Mutating a minibinder against zeste

An isoleucine stands out among the lysines and arginines of this largely helical site on the regulatory protein zeste from Petrolisthes. None of the binders here was made or tested, so all structures and binding effects are predictions.

Target sequence: MERTAPLSQTQRMALLNLIKERDSIVNNKSTAPVIIEAKKRTWEEIVVKFNALNPDQQPRSTKQLKRSYNHVKRKVKDEDREFKKKIKVTGGGCPPTAP

Starting minibinder, 83 residues: SELDRYARVIRKIADLNDVDAEAIRNYLVKIENGEYGNDRAADYFLEMIEDVAEDLIPDEPLARDLLRFVRRLRRRVRRRLAQ

Each variant makes one mutation in the working design, the best binder so far, and is compared with it.

1. Q: Binder Leu16, in helix 1, lies against target Lys73 and Arg74, with a backbone hydrogen bond to Lys73. True or false: leucine 16 to tyrosine weakens predicted binding. A: False; it barely shifts. Tyr16 rests on target Asn70 instead, perhaps trading one contact for a comparable one. Leucine stays.

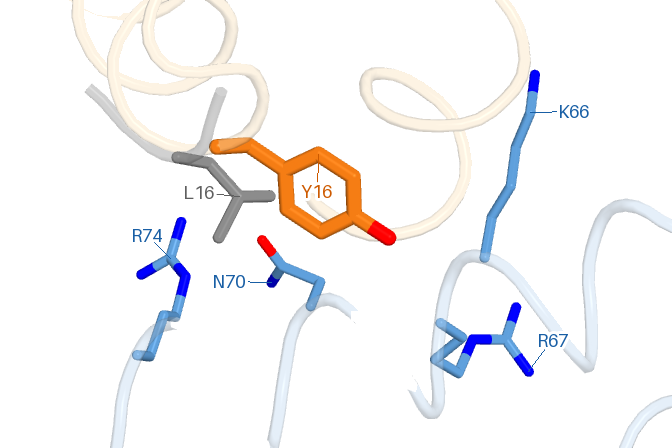
Leucine 16 to tyrosine near target Asn70 and Arg74, old binder overlaid on the new pose, with the old side chain gray, the new orange and target residues blue. The close-ups each come from a single predicted structure, whose polar contacts are dashed; the text follows the consensus of the predictions, so the two can differ.

2. Q: Binder Phe45, in helix 3, packs against target Ile36. Does phenylalanine 45 to threonine leave predicted affinity intact? A: No, it drops, and no reliable pose emerges. Small, polar threonine probably cannot cover the isoleucine as the ring does.

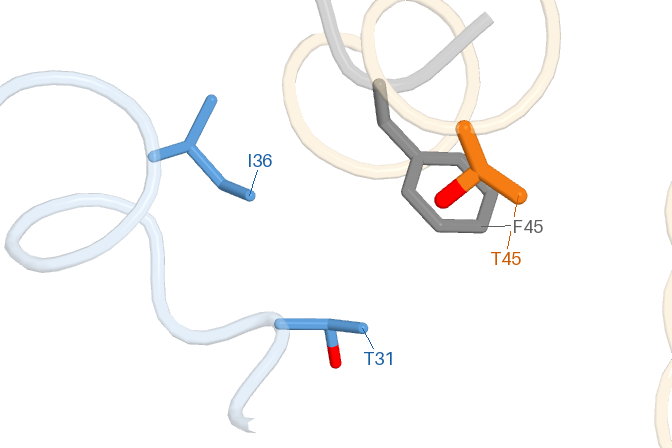
Phenylalanine 45 to threonine, with target Thr31 and Ile36.

3. Q: Binder Arg40, in helix 3, only grazes target Glu37. Could you say whether arginine 40 to leucine is likely to hurt the interaction? A: Yes, it is predicted to hurt, leaving the binder's placement uncertain. So faint a contact explains little, though the positive charge may complement the glutamate.

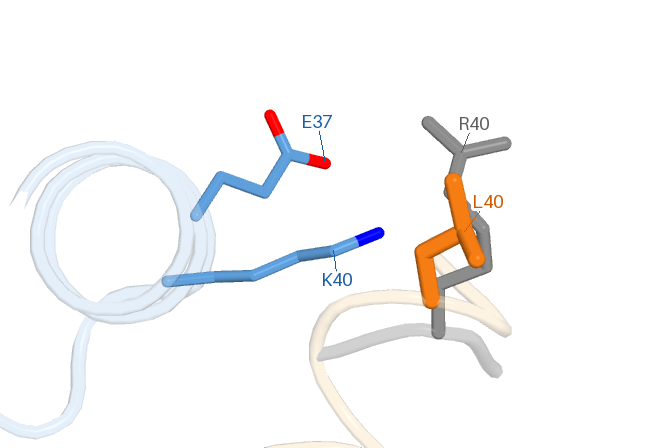
Arginine 40 to leucine, with target Glu37 and Lys40.

4. Q: Binder Asp59, in a loop, forms a salt bridge with target Arg74. Would you expect aspartate 59 to tryptophan to destabilise the complex? A: Yes, the modelled complex is less stable, with no dependable pose. A bulky, neutral ring presumably makes a poor substitute for an acid beside arginine.

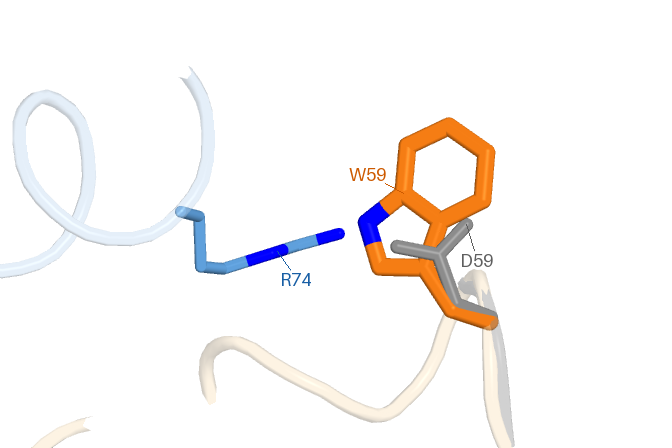
Aspartate 59 to tryptophan near target Arg74, overlaid on the earlier design's pose.

5. Q: Binder Ala41, in helix 3, nestles against target Pro33 and Ile36. Gain, loss or no change from alanine 41 to glutamine? A: A large predicted loss, and the binder finds no clear position. This nonpolar spot seems too tight for a longer, polar side chain.

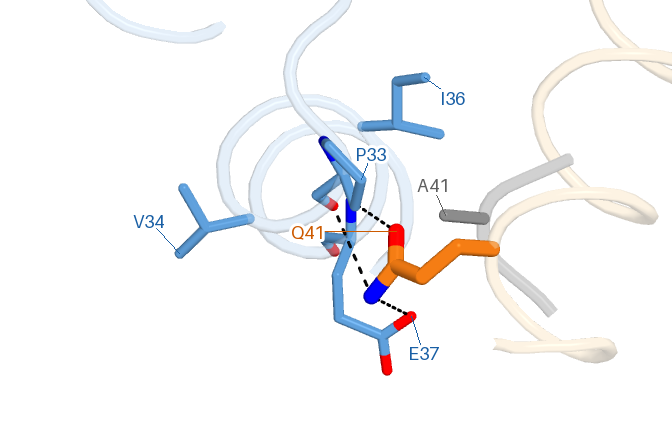
Alanine 41 to glutamine, with target Pro33, Val34, Ile36 and Glu37.

6. Q: Binder Tyr44, in helix 3, lies across target Ile36, Lys39 and Lys40 and hydrogen-bonds to Lys66. Is tyrosine 44 to lysine a gain-of-affinity mutation? A: No, predicted affinity falls sharply and the pose is unresolved. The likely cost is twofold: a broad ring disappears, and a positive charge arrives among lysines.

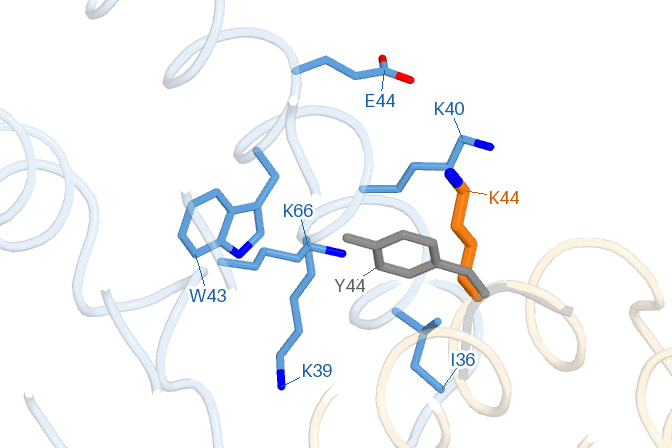
Tyrosine 44 to lysine near target Ile36, Lys39, Lys40 and Lys66, overlaid on the earlier design's pose.

7. Q: Binder Asp18, in a loop, pairs with target Lys77. True or false: aspartate 18 to lysine makes a weaker binder. A: True, it is predicted to be much weaker, with no trustworthy pose. Reversing the charge probably turns attraction into repulsion.

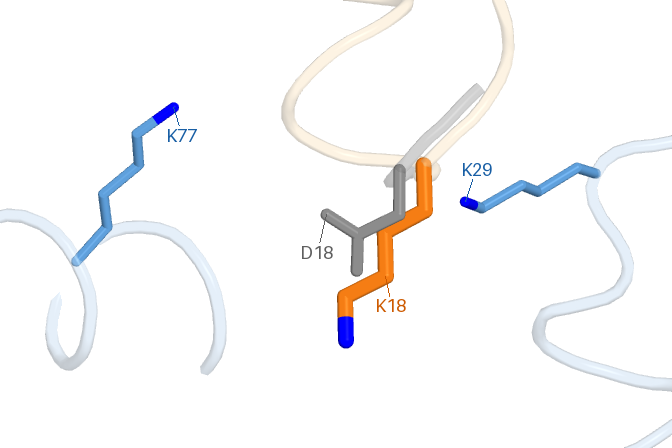
Aspartate 18 to lysine, with target Lys29 and Lys77.

8. Q: Binder Ala41 still sits against target Pro33 and Ile36. Does alanine 41 to lysine preserve affinity? A: No, computed affinity drops steeply, and the placement is unclear. Neutral glutamine fares similarly, suggesting that size or polarity matters here more than charge.

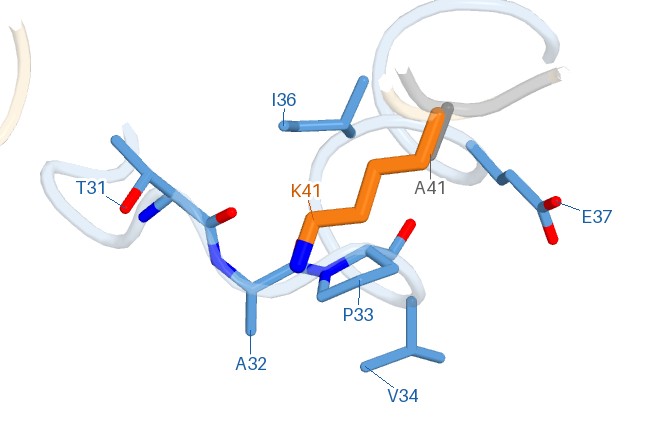
Alanine 41 to lysine near target Pro33, Ile36 and Glu37, overlaid on the earlier design's pose.

9. Q: Binder Ala23, in helix 2, just brushes target Thr31. Is alanine 23 to histidine likely to hurt the interaction? A: Yes, the prediction worsens and gives no firm pose. The ring may crowd the target loop that carries Thr31.

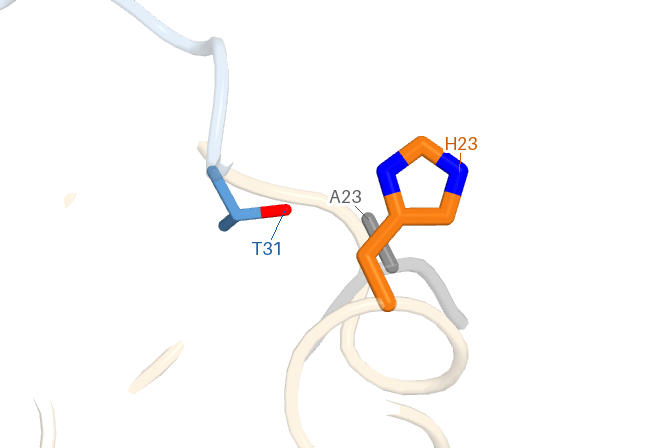
Alanine 23 to histidine, with target Thr31.

10. Q: Starting again from binder Ala23 and its light touch on target Thr31, would you expect alanine 23 to glycine to destabilise the complex? A: No, the modelled complex is greatly stabilised. The Gly23 backbone hydrogen-bonds to Thr31. Nearby, binder Asp18 packs on target Asn27, binder Val19 meets Thr31, and binder Asp20 makes a backbone-to-backbone hydrogen bond with target Lys29. Removing the methyl group apparently lets the target loop approach, which also fits the histidine result. This becomes the working design.

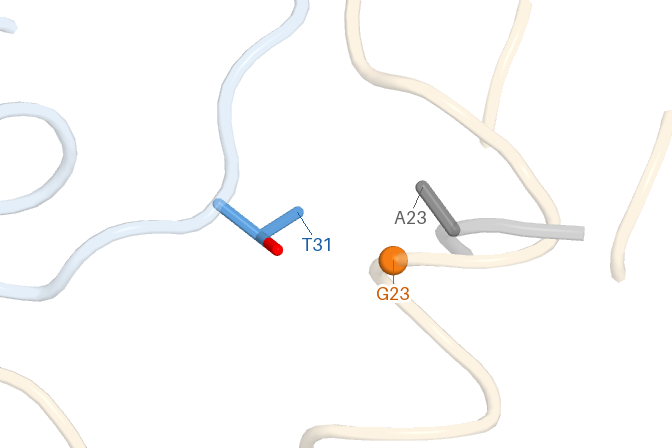
Alanine 23 to glycine, with target Thr31.

11. Q: In the working design, binder Met48 of helix 3 rests on target Ile36. Gain, loss or no change from methionine 48 to glutamate? A: A large computed loss. Glu48 forms a salt bridge with target Lys66 but leaves Ile36, while binder Asp18 and Val19 lose their packing on target Asn27 and Thr31. The new ion pair seemingly cannot repay the lost nonpolar contact.

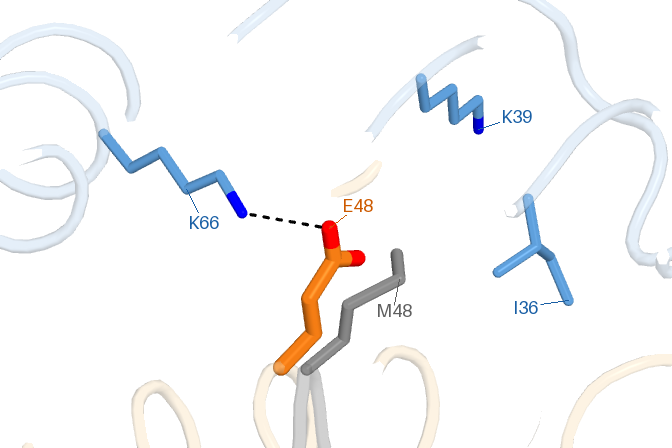
Methionine 48 to glutamate, with target Ile36, Lys39 and Lys66.

12. Q: Binder Phe45 still covers target Ile36. Does phenylalanine 45 to tyrosine raise affinity? A: No, it greatly reduces predicted affinity. Tyr45 keeps Ile36 and reaches target Thr31, but binder Val19 loses Thr31, and binder Asp18 loses target Asn27 and its salt bridge with Lys73. The added hydroxyl may disturb the fit around the target loop.

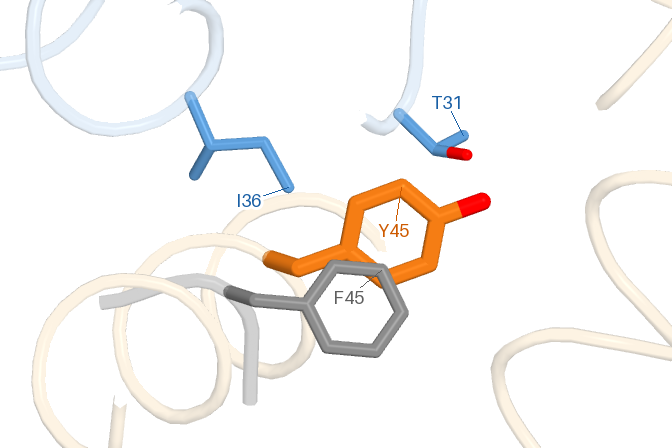
Phenylalanine 45 to tyrosine, with target Thr31 and Ile36.

13. Q: Binder Asp59 has no steady target contact in the current working design. True or false: aspartate 59 to glutamate weakens binding. A: False, predicted binding strengthens. Glu59 restores the salt bridge with target Arg74, probably because its extra methylene group extends the acid's reach. The gain comes even though binder Lys12 now lies near that like-charged arginine. The mutation joins Gly23 in the working design.

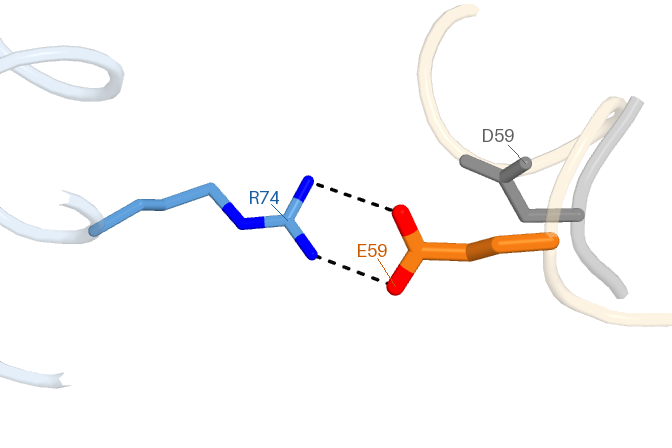
Aspartate 59 to glutamate, with target Arg74.

14. Q: With Glu59 in place, binder Met48 still contacts target Ile36. Does methionine 48 to glutamate leave affinity intact this time? A: No, predicted affinity again falls a long way. Glu48 pairs with target Lys66 as before, and binder residues 18 to 20 lose contacts with target Asn27, Lys29 and Thr31. The repeat suggests that nonpolar packing here helps seat the binder.

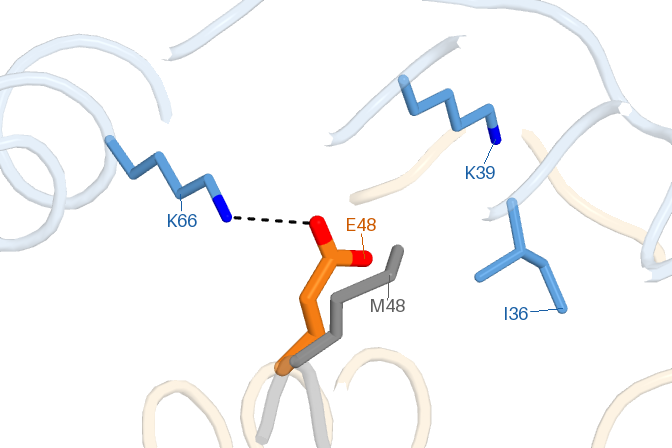
Methionine 48 to glutamate in the Glu59 design, with target Ile36, Lys39 and Lys66.

15. Q: Binder Asn17, in helix 1, makes only glancing contact with target Lys39 and Lys73. Could you tell whether asparagine 17 to histidine would hurt the interaction? A: Yes, it is predicted to hurt badly. His17 grazes only Lys73, and binder Leu16, Val19 and Ala41 slip off target Asn70, Thr31 and Glu37, respectively. Its own contacts hardly explain this; the larger ring may shift the binder.

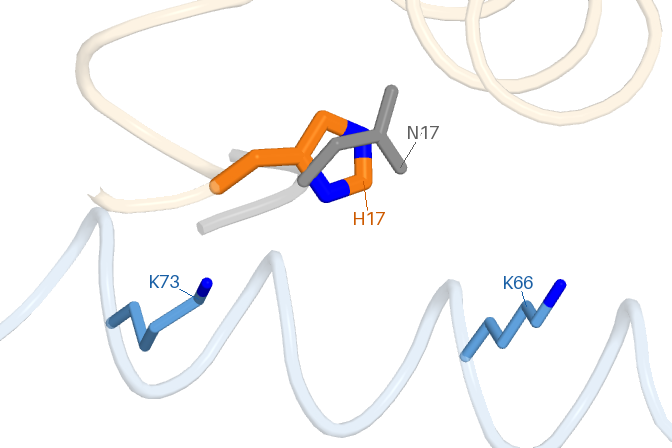
Asparagine 17 to histidine, with target Lys66 and Lys73.

16. Q: Binder Leu81, in helix 4, has no lasting contact with the target. Would you expect leucine 81 to methionine to destabilise the complex? A: No, modelled stability stays about the same. Met81 also stays clear of the target, and binder Ala41 loses its contact with target Glu37 at little apparent cost. A similar side chain near the chain's end probably changes little. Leucine is kept.

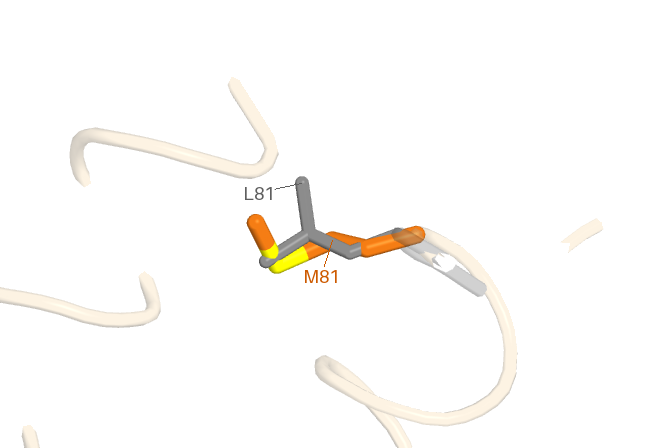
Leucine 81 to methionine, with no target residue close enough to draw.

17. Q: Binder Val70, also in helix 4, makes no steady target contact either. Gain, loss or no change from valine 70 to alanine? A: A large predicted loss. Ala70 remains away from the interface, yet binder Val19 leaves target Thr31 and binder Met48 leaves target Ile36, among other shifts. Direct contacts cannot explain it; valine may support the packing of the binder's own helices.

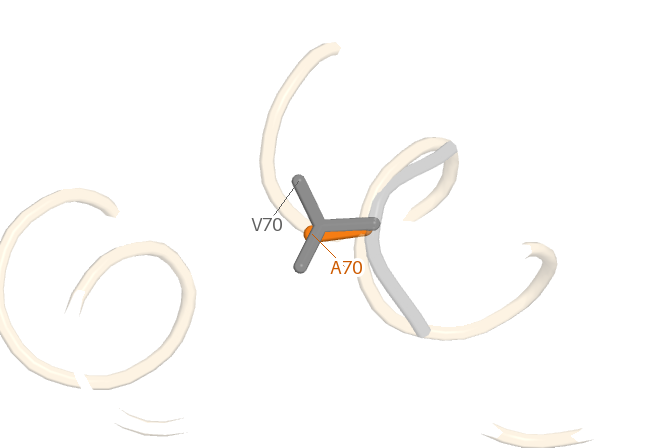
Valine 70 to alanine, with no target residue close enough to draw.

18. Q: Binder Asp55, in helix 3, forms a salt bridge with target Arg67. Is aspartate 55 to leucine a gain-of-affinity mutation? A: No, computed affinity is far lower. Leu55 packs against target Asn70 and makes a backbone hydrogen bond to Arg74, but the salt bridge goes, as does binder Asp51's packing on target Lys63. This basic stretch appears to prefer an acid.

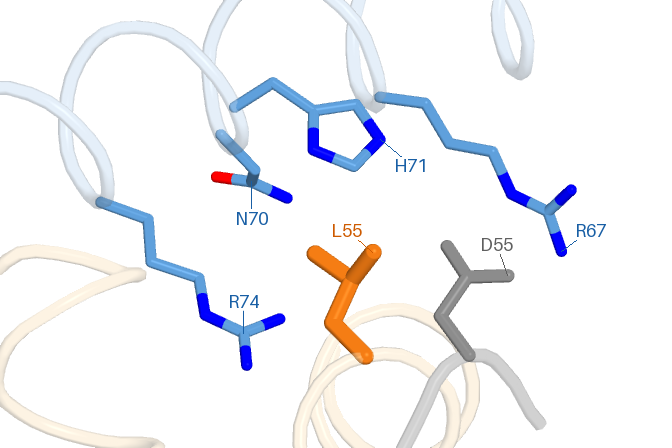
Aspartate 55 to leucine, with target Arg67, Asn70, His71 and Arg74.

The best design carries alanine 23 to glycine and aspartate 59 to glutamate. It is predicted to bind far better than the starting design, with a confidently modelled interface.

Final sequence: SELDRYARVIRKIADLNDVDAEGIRNYLVKIENGEYGNDRAADYFLEMIEDVAEDLIPEEPLARDLLRFVRRLRRRVRRRLAQ

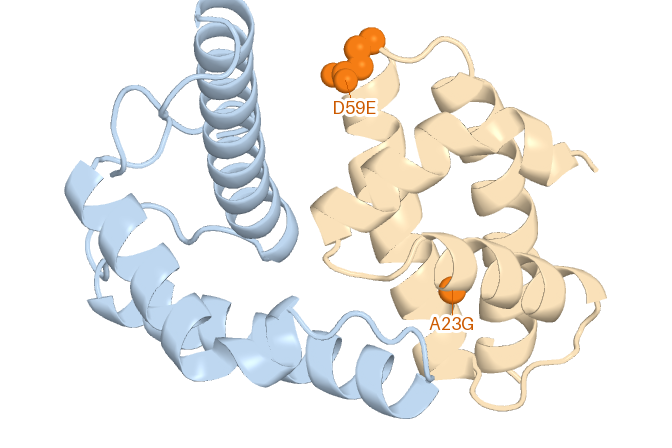
The final complex, target pale blue and binder pale orange, with the side chains that differ from the start as orange spheres.

The predictions favor a close, largely nonpolar cover for target Ile36, supplied by binder helix 3: small Ala41, aromatic Tyr44, Phe45 without an added hydroxyl, and hydrophobic Met48. Beside the target loop, they favor glycine at binder position 23, which seems to let residues 18 to 20 settle against target Asn27, Lys29 and Thr31.

For the target's basic residues, they favor acids: binder Asp18 for Lys73, Asp55 for Arg67, and the longer Glu59 for Arg74. Binder Asp15 also pairs with target Lys77, and Asp51 and Glu54 with Lys63, though no variant probes these.

The predictions argue against added bulk at binder positions 17, 23 and 41, lysine at 18 or 44, and trading nonpolar packing for a salt bridge at 48. They also favor keeping binder Arg40 and Val70, despite their faint or absent contact with the target.